# A nanobody interface on the ABM domain-containing protein of Lewinellaceae

The target is an ABM domain-containing protein from Lewinellaceae.

Target sequence: MLTVFSEHYLTPDGRLYFPTWTAELHRSLAKFDGFSKLEAVEDLERPERQLLWITFHDMESMLRWSSSCDHRRVMGLMEWKQLRKPYTQLLVPTVHSSRAPAQ

Starting nanobody, with both chains numbered sequentially: QVQLVESGGGSVQAGGSLRLSCAASGSLSDMFLVAWFRQAPGKGREGVAVITDNGRSYDAVKGRFTISQDNAKNTLYLQMNSLKPEDTAMYYCAALDLGGVSGGRIKYDGKAYWGQGTQVTVSS

Folding the sequences together gives this model.
């Protein structure tokens, strides 16, 4: 199981669009083999942060998504709505297993 | 466009060591991640070791394999120690470029680069 954490830095228009965009992102990911779950999460101390938590079955699946046409299309919807490049971090579980639970 | 070429594969007895190399035609230091994958017959391709752009590394074989990167030579390495027959696989170098900023515009033109692979065979 591999989780991608991302923080997005959006224009005011981008902040209004973010819920619609995450729905489109999820729709594209839902048909992608190797996708597990997407969560838009809230930092309770800093709720202005715009955070995503995306889980893939493995690193190969994450690489296939990140280089796919669907990824380019969905990310392109945000192209003019960002103040800077999103921060991205890869997280792996400290317990090794052969398959992450589907969510 | 980046080309990746693996070398250093071969046959070795169980308990032995091998060092794989991956020569890149472009800058590996600009990649979001660089990694080694392997694929045994009848199995999916699995990640073995990775270095991310924040300097973190991960090793799926419990300290037997060590990934390292020489940015001056644009070369990624995999040191494999205490080899076991189950390590027999085709080993691939991979890199992921997530895109960047061009002309004040943020682009998400992610590209994955894969080498052709190098065979590692561990006999008992």
């Amino acid at each position: 199981m591999l989780t991608v954490f991302s923080e997005h830095y959006l224009t005011p228009d981008g902040r209004l669009y973010f819920p619609t965009w995450t729905a489109e992102l999820h729709r594209s990911l839902a048909k992608f083999d190797g996708f597990s779950k997407l969560e838009a999460v809230e930092d309770l101390e800093r709720p202005e942060r715009q955070l995503l938590w995306i889980t893939f079955h493995d690193m190969e699946s994450m690489l296939r998504w990140s280089s796919s046409c669907d990824h380019r299309r969905v990310m392109g919807l945000m192209e003019w709505k960002q103040l800077r490049k999103p921060y991205t971090q890869l997280l792996v579980p400290t317990v090794h297993s052969s398959r992450a639970p589907a969510q | 466009q980046v080309q990746l070429v693996e070398s250093g594969g071969g046959s070795v007895q169980a308990g032995g060591s091998l060092r794989l190399s991956c020569a890149a035609s472009g800058s590996l230091s600009d990649m979001f991640l660089v990694a080694w994958f392997r694929q045994a017959p009848g199995k999916g391709r699995e990640g073995v070791a990775v270095i991310t752009d924040n300097g973190r590394s991960y090793d799926a074989v419990k300290g037997r394999f060590t990934i390292s990167q020489d940015n001056a030579k644009n070369t990624l390495y995999l040191q494999m120690n205490s080899l076991k027959p189950e390590d027999t696989a085709m080993y691939y170098c991979a890199a992921l470029d997530l895109g960047g900023v061009s002309g004040g515009r943020i682009k998400y033109d992610g590209k994955a680069y894969w080498g052709q692979g190098t065979q590692v065979t561990v006999s008992s």

Nothing here is measured: every structure is computed, and each effect comes from comparing how favorably a structure prediction model rates the interface before and after a change.

## The far end of CDR3

The first round makes one substitution in the starting design, Gly110→Leu, and it is predicted to destabilize the complex severely. Gly110 sits late in the binder's CDR3, where its backbone hydrogen-bonds to the target's Arg72. With leucine, the model finds no binding mode it can trust, so there are no new contacts to read. Glycine has no side chain, and the likely problem is that this arrangement of the loop has no room for one as large as leucine. The starting design remains the reference, the best design so far.

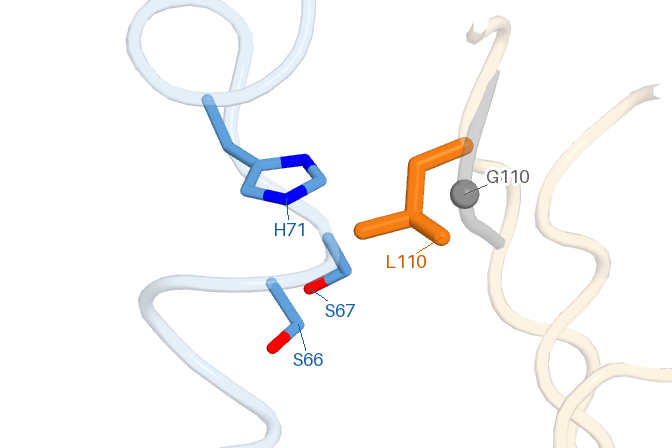
Gly110→Leu in the binder, with the old side chain in gray, the new one in orange and target residues Ser66, Ser67 and His71 in blue. Only one of the repeated predictions is pictured each time, with dashes for its possible hydrogen bonds; the discussion ignores those that don't recur across predictions.

The second round combines Arg56→Lys + Leu96→Asn + Arg105→Leu + Gly110→Phe, and the variant underperforms the reference in silico by a wide margin. Arg56, in CDR2, only grazes the target's Gln89. The CDR3 residues do more: Leu96 lies against Met62, Leu63 and Ser66 on a target helix, and Arg105 covers Trp80 while forming a salt bridge with Glu79. Asparagine is polar where leucine was greasy, and leucine cannot pair with Glu79, so either change could plausibly hurt. The predicted pose is lost altogether, and the four effects cannot be separated. The reference stays.

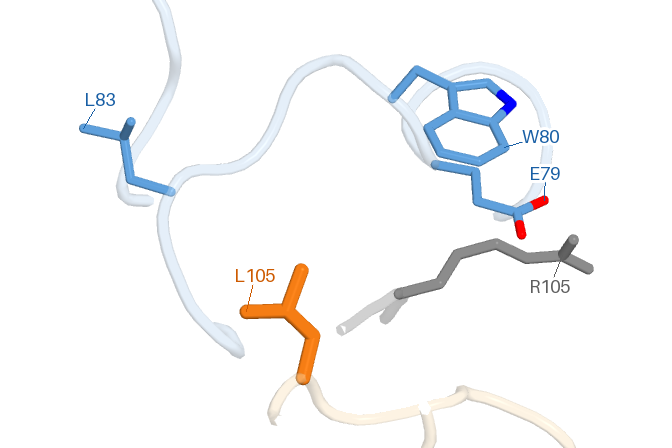
Arg105→Leu, with the variant laid onto the earlier pose beside target residues Glu79, Trp80 and Leu83.

## Ile106 and the target's basic loop

The third round tests Ile106→Arg alone, and the predicted effect is negative, though less drastic than in the rounds before. Ile106 is a CDR3 residue resting on the target loop at Gln82, Arg84 and Lys85. Arginine keeps those neighbors and adds a backbone-to-backbone hydrogen bond with Trp80. The pose shifts, and in CDR2 the side chains of Asn54 and Tyr58 now hydrogen-bond to the backbones of Thr88 and Leu90. Even so, the variant falls short, probably because a positive side chain is a poor companion for Arg84 and Lys85. Isoleucine stays in the reference.

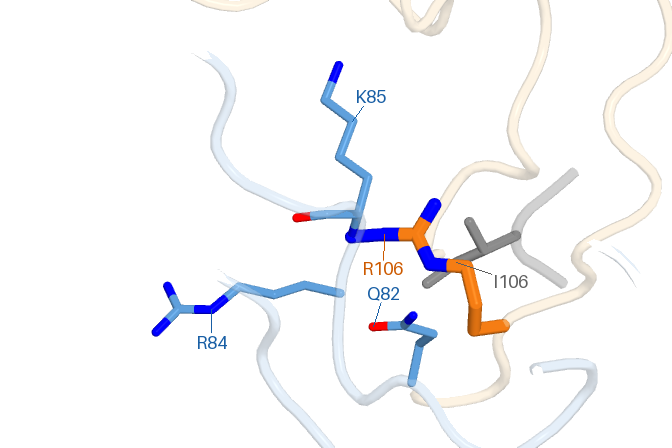
Ile106→Arg beside target residues Gln82, Arg84 and Lys85.

## Leu96, Tyr108 and the loops around them

The fourth round pairs Leu96→Tyr + Tyr108→Ser, and together they are expected to hurt badly. Leu96 is the helix contact described above. Tyr108, also in CDR3, lies against Met75, Gln82 and Pro86 of the target and hydrogen-bonds to Gln82. Serine is far smaller and has no ring, so it could not cover the same surface, while tyrosine is bulkier than the leucine it replaces at 96. The model no longer settles on a pose, and the pair does not show which change matters more. The reference is unchanged.

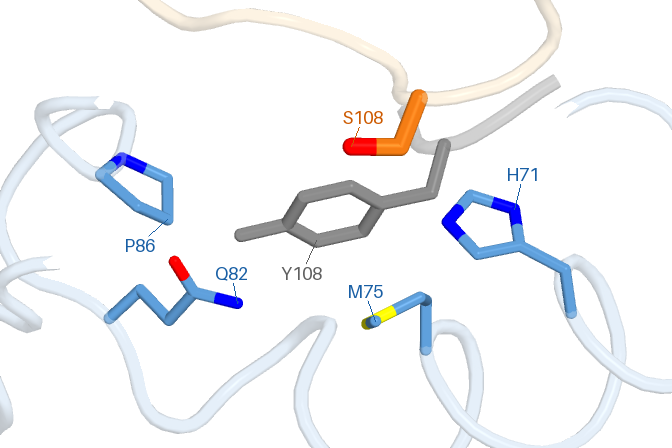
Tyr108→Ser, with the variant laid onto the earlier pose beside target residues His71, Met75, Gln82 and Pro86.

The fifth round joins Leu33→Ile + Asn54→Met + Gly100→Ser + Arg105→Lys, and the result underperforms the reference in silico. Ile33, in CDR1, still touches the target's Leu63, and Met54, in CDR2, finds Tyr87. Ser100 gives up a faint contact with Lys85. Lys105 remains against Trp80 and reaches Thr11, but no longer pairs with Glu79. Elsewhere Tyr58 gains Met59, while Phe37 loses Met59, Leu96 loses Leu63 and Tyr108 loses Pro86. The missing salt bridge and thinner greasy contact may both contribute, but no single substitution can be blamed. The reference holds.

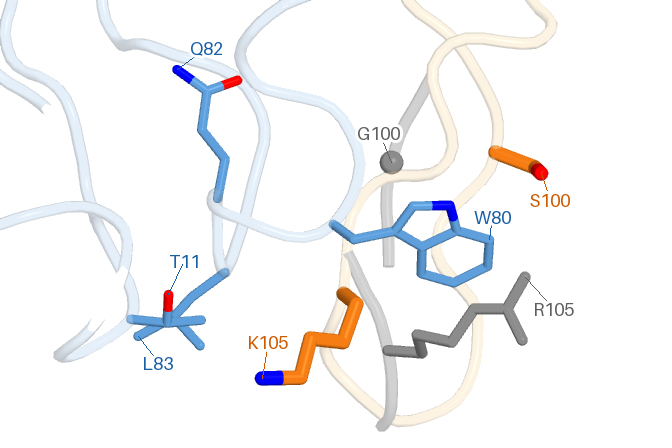
Arg105→Lys and Gly100→Ser, with the old binder laid onto the new pose beside target residues Thr11, Trp80, Gln82 and Leu83.

The sixth round brings Phe32→Gln + Gly99→Glu + Tyr108→Glu + Lys111→His, and the combination is predicted to destabilize the complex strongly. In the reference, Phe32 of CDR1 covers the target's Thr88 and Leu90, Gly99 of CDR3 hydrogen-bonds to Lys85 through its backbone, and Lys111 lightly meets Ser67. Tyr108 has the role already described. Glutamate at 99 might have been expected to suit positively charged Lys85, yet no reliable pose emerges. The loss of two aromatic rings, at 32 and 108, is one plausible reason among several. The reference stands.

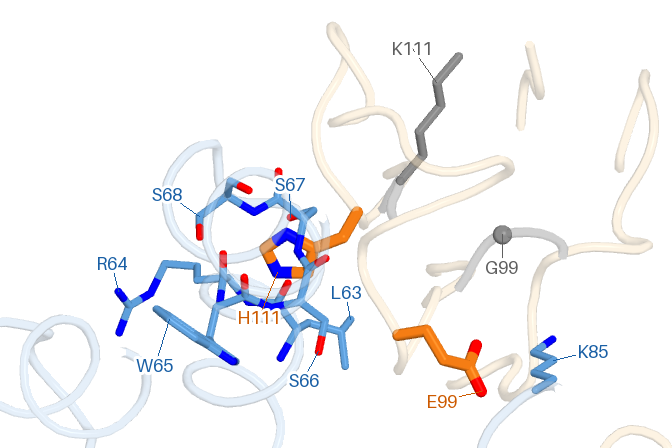
Lys111→His and Gly99→Glu, with the variant laid onto the earlier pose beside target residues including Leu63, Arg64, Ser66, Ser67 and Lys85.

## The CDR3 tip

The seventh round changes only Lys107→Tyr, and this substitution outperforms the reference in silico. Position 107 is in CDR3, yet neither the old lysine nor the new tyrosine has a steady contact with the target. The one recorded gain is next door, where Tyr108 now also reaches His71. That is a thin basis for an explanation, and the contacts do not fully account for the improvement. Tyr107 is carried forward, and the design containing it becomes the reference.

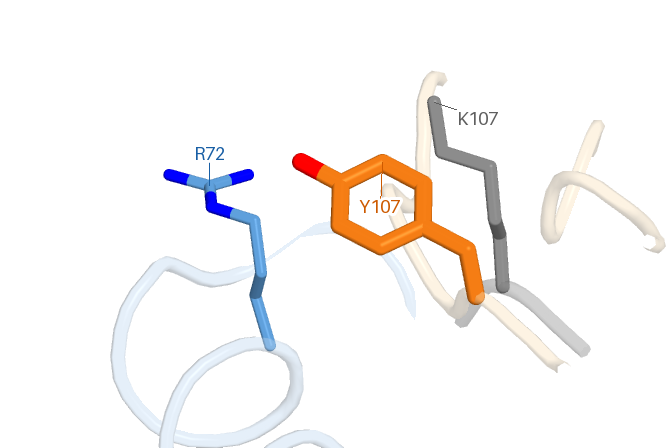
Lys107→Tyr in the binder's CDR3, near target residue Arg72.

The eighth round tests Gly100→Pro alone, and the predicted effect is strongly negative. Gly100 makes only a slight contact with the target's Lys85, so little direct contact is at stake. Proline, however, is the most rigid residue and glycine the most flexible, which suggests that the loop needs its freedom here. No dependable pose is predicted, and the reference keeps its glycine.

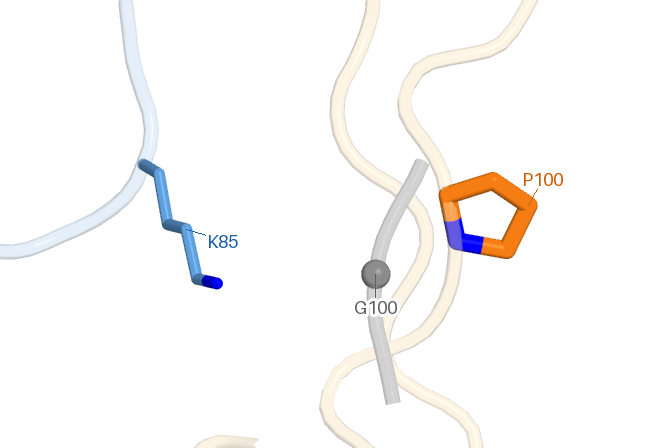
Gly100→Pro in the binder's CDR3, near target residue Lys85.

The ninth round returns to the loop contact with Ile106→Trp, and the predicted effect is close to neutral. Trp106 spreads over far more of the target than isoleucine did, meeting Met75, Met78, Glu79, Gln82, Arg84, Lys85 and Pro86, with backbone-to-backbone hydrogen bonds to Trp80 and Gln82. The pose shifts at the same time: Leu33 loses Leu63, and Phe37 loses Met59 and Glu60, although Val50 picks up Leu63. The larger ring's gains at the loop are probably offset by losses at the helix. With no clear advantage, tryptophan is not carried forward.

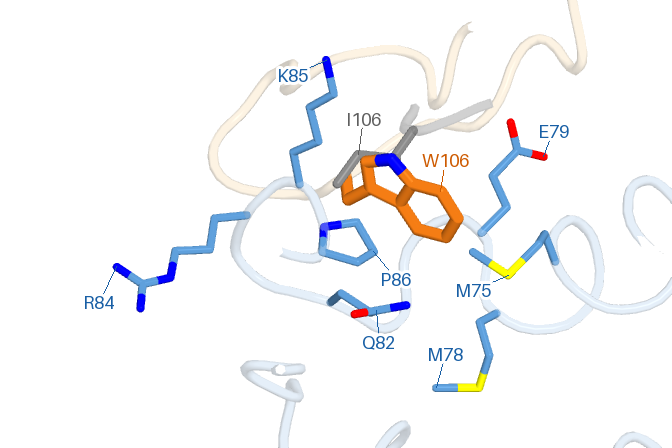
Ile106→Trp beside target residues Met75, Met78, Glu79, Gln82, Arg84, Lys85 and Pro86.

The tenth round combines Leu96→Trp + Gly104→Glu + Ile106→Leu + Tyr108→Leu, and it is expected to hurt severely. Leu96 now lies against Leu63 and Ser66, Gly104 lightly meets Trp80, Ile106 rests on Gln82 and Arg84, and Tyr108 covers His71, Met75 and Pro86. None of these contacts can be followed into the variant, because its pose is not trustworthy. Leucine at 108 lacks tyrosine's ring and hydroxyl, which may matter, but the other three changes are just as open to suspicion. The reference remains.

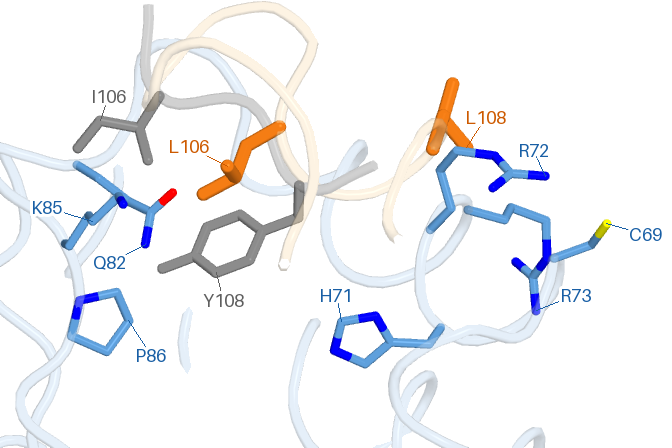
Tyr108→Leu and Ile106→Leu, with the variant laid onto the earlier pose beside target residues including His71, Arg72, Gln82, Lys85 and Pro86.

## The helix patch around Leu63

The eleventh round isolates position 96 with Leu96→Val, a small change that is nonetheless predicted to destabilize the complex greatly. Leucine rests on Leu63 and Ser66; valine keeps only a weak touch on Ser66. New contacts appear, including a backbone hydrogen bond from Asp30 to Lys85 and Phe32 against Val4, but Tyr108 loses His71 and Lys111 comes near the like-charged Arg72. Valine is shorter than leucine, so it probably cannot fill the space beside Leu63. Leu96 stays in the reference.

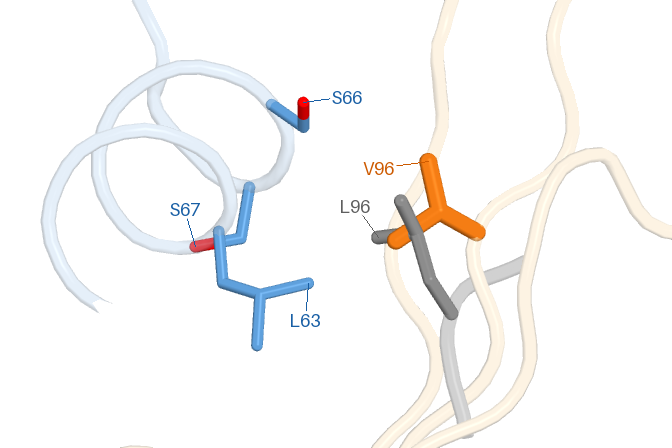
Leu96→Val beside target residues Leu63, Ser66 and Ser67.

The twelfth round applies Leu33→Glu + Ile106→Leu + Tyr107→Ser + Tyr108→Leu, and the variant falls far behind the reference in silico. Leu33 meets the target's Leu63, and a negatively charged glutamate is an unlikely partner for that greasy side chain. The set also removes Tyr107, along with the aromatic contact of Tyr108. The model offers no credible pose, so the damage cannot be divided among the four. The reference is kept.

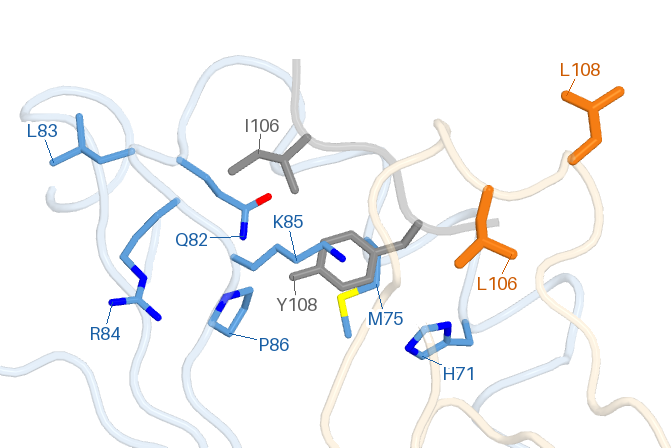
Ile106→Leu and Tyr108→Leu, with the variant laid onto the earlier pose beside target residues including His71, Met75, Gln82, Arg84 and Pro86.

The thirteenth round makes Ala94→Ile + Leu98→Thr + Arg105→Lys + Lys111→Leu, all in CDR3, and the predicted effect is heavily negative. Ala94 and Lys111 are minor contacts, near Leu63 and Ser67 respectively. Leu98 lies on Ser66, and Arg105 still holds Glu79 and Trp80. Lysine preserves the positive charge at 105, so charge alone does not explain the failure, and the absence of a firm pose leaves the cause open. The reference does not change.

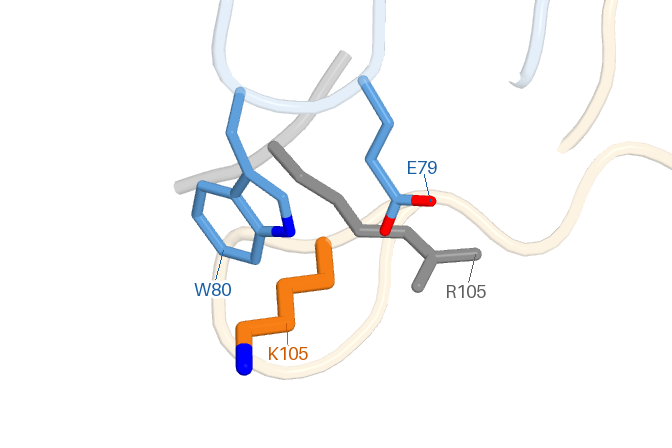
Arg105→Lys, with the variant laid onto the earlier pose beside target residues Glu79 and Trp80.

## CDR2 and CDR3 acting together

The fourteenth round introduces Leu98→Phe + Arg105→Gly + Ile106→Asn + Tyr107→Asn, and together they are predicted to destabilize the complex strongly. Phe98 only skims His71, Met75 and Pro86, while Gly105, Asn106 and Asn107 have no steady contact at all. The salt bridge to Glu79 and the cover over Gln82 and Arg84 are gone. Phe37 also loses Met59 and Glu60, and Leu96 loses Leu63. Stripping large side chains from neighboring positions probably leaves the loop without a grip, though the share of each is unknown. The reference stays in place.

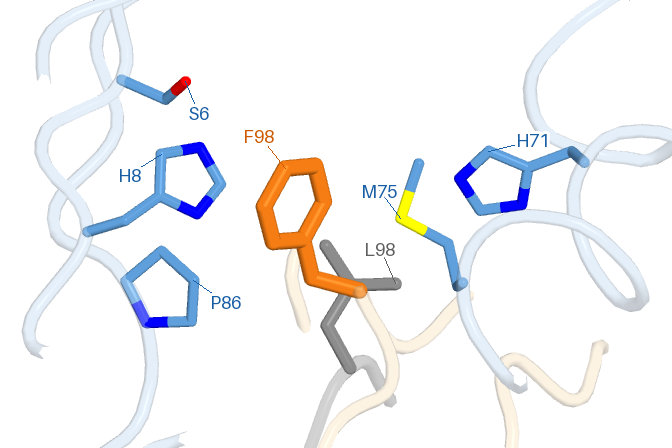
Leu98→Phe, with the old binder laid onto the new pose beside target residues Ser6, His8, His71, Met75 and Pro86.

The fifteenth round pairs Asn54→Tyr + Tyr108→Asp, and the design performs on a par with the reference in silico. Asn54's side chain hydrogen-bonds to the backbone of Thr88; Tyr54 instead bonds to the backbone of Leu90 and rests on Gln89. Asp108 gives up His71, Met75 and Pro86 for Arg72, whose positive charge suits it. Ile106 gains Met78, but Arg105 loses its salt bridge with Glu79. Gains and losses appear to balance, and neither substitution is carried forward.

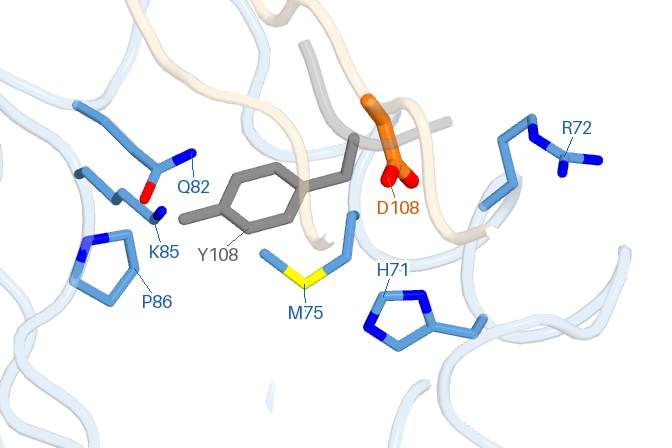
Tyr108→Asp beside target residues His71, Arg72, Met75, Gln82, Lys85 and Pro86.

The sixteenth round joins Asn54→Ser + Gly99→Trp, and the pair is predicted to stabilize the complex. Ser54 trades the hydrogen bond to Thr88 for contact with Tyr87. Trp99 gives up glycine's backbone hydrogen bond to Lys85, but its side chain spreads across Met75, Met78, Glu79, Gln82, Lys85 and Pro86. Tyr107 now meets Trp80, while Leu33 loses Leu63 and Phe37 exchanges Met59 and Glu60 for Ser67. The broad aromatic surface at 99 may well help, but the pair does not isolate it. Both substitutions enter the new reference.

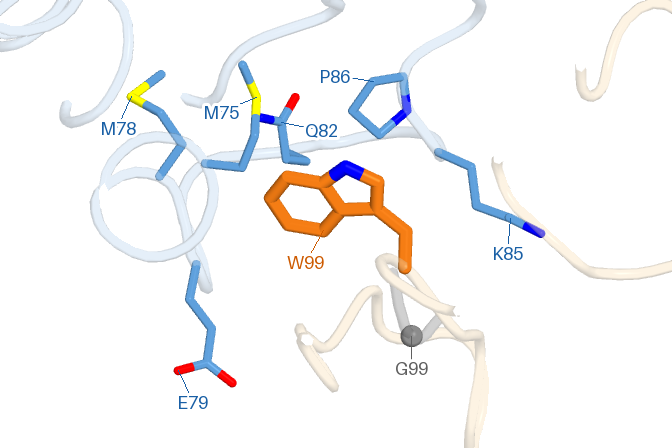
Gly99→Trp, with the old binder laid onto the new pose beside target residues Met75, Met78, Glu79, Gln82, Lys85 and Pro86.

## Positions 108 to 110

The seventeenth round changes Asp109→Phe alone, and it is expected to help. Asp109 has no steady contact with the target, and Phe109 only glances against Arg72. The wider change is in the pose: Leu33 regains Leu63, and Phe37 regains Met59 and Glu60, while Val50 loses Leu63 and Trp99 loses Met78. Phenylalanine's own contact seems too slight to explain the gain, so the recovered helix contacts may be responsible. Phe109 joins the reference.

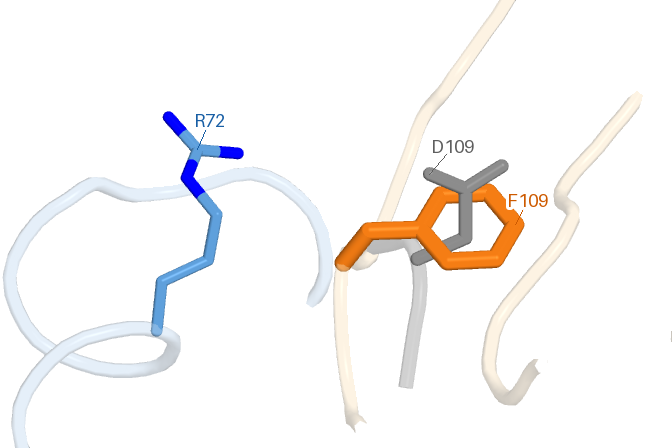
Asp109→Phe, with the old binder laid onto the new pose beside target residue Arg72.

The eighteenth round combines Trp99→Gly + Tyr108→Asn + Phe109→Tyr + Gly110→Leu, and the result outperforms the reference in silico. Gly99 restores the backbone hydrogen bond to Lys85 as tryptophan's contacts with Met75, Lys85 and Pro86 disappear. Tyr108 had bonded to His71 and the backbone of Ser66; Asn108 has no steady contact. Tyr109 now rests on Met75 and Pro86, hydrogen-bonds to Thr88, and bonds to His71 through its backbone. Leu110 meets Val4, with backbone hydrogen bonds to Ser66 and His71. In the framework, Arg45 gains a salt bridge with Glu60. Tyr109 seems to take over much of the aromatic role that Tyr108 held, but the four effects remain entangled. All four are carried forward.

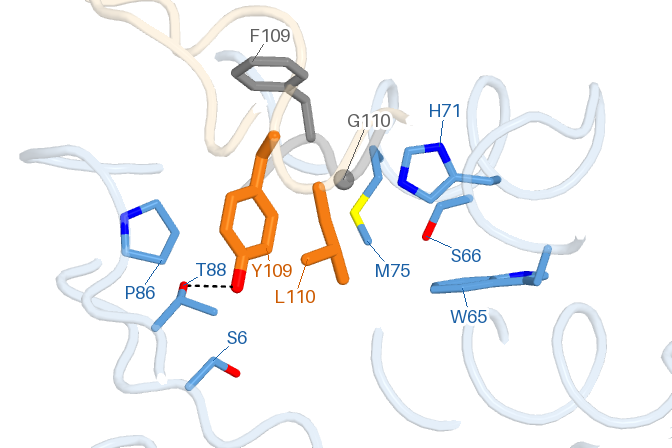
Gly110→Leu and Phe109→Tyr, with the old binder laid onto the new pose beside target residues including Ser66, His71, Met75, Pro86 and Thr88.

This last design is the best overall, and is predicted to be far better than the starting one. It differs from the start by Asn54→Ser + Lys107→Tyr + Tyr108→Asn + Asp109→Tyr + Gly110→Leu.

Final nanobody sequence: QVQLVESGGGSVQAGGSLRLSCAASGSLSDMFLVAWFRQAPGKGREGVAVITDSGRSYDAVKGRFTISQDNAKNTLYLQMNSLKPEDTAMYYCAALDLGGVSGGRIYNYLKAYWGQGTQVTVSS

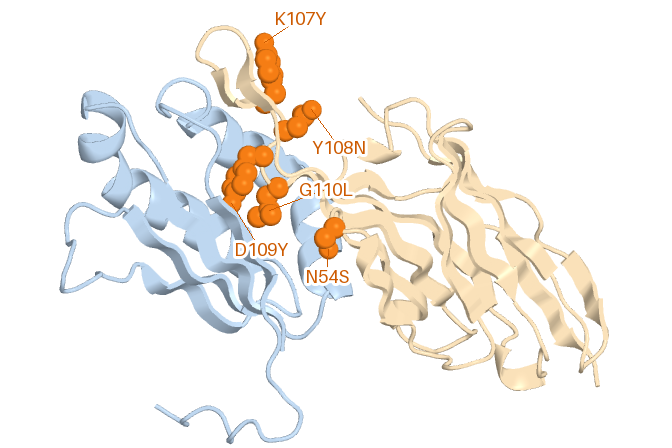
The whole final complex, with the target in pale blue, the binder in pale orange and the side chains that differ from the start as orange spheres.

## What this target wants from a binder

The predictions favor a greasy core against the target helix at Met59, Met62 and Leu63, supplied by Leu33, Phe37, Val50, Leu96 and Trp114. Leu96 is the clearest case: valine alone is predicted to be very costly, and asparagine, tyrosine and tryptophan appear only in failing combinations. Glu60, at the edge of this patch, can pair with a positive residue such as Arg45.

On the loop from Glu79 to Pro86, position 106 favors a neutral, greasy side chain. Isoleucine and tryptophan score alike, while arginine, beside Arg84 and Lys85, is expected to hurt. Arginine at 105 can pair with Glu79 and cover Trp80. Its replacements all fail in company, yet one design loses the salt bridge at no predicted cost, so its weight is uncertain.

An aromatic side chain near His71, Met75 and Pro86 also looks valuable, from 108 at first and from 109 in the final design. Tyrosine at 107 is favored for reasons the contacts do not show. Gly100 is best left alone, since proline there is predicted to be ruinous.

Context matters most at 99 and 110. Glycine and tryptophan at 99 each appear in an improving combination, and leucine at 110 is harmful alone in the starting design but part of the best one. The predictions therefore advise against shortening Leu96, adding positive charge at 106 or stiffening the loop at 100, and in favor of testing 108, 109 and 110 together.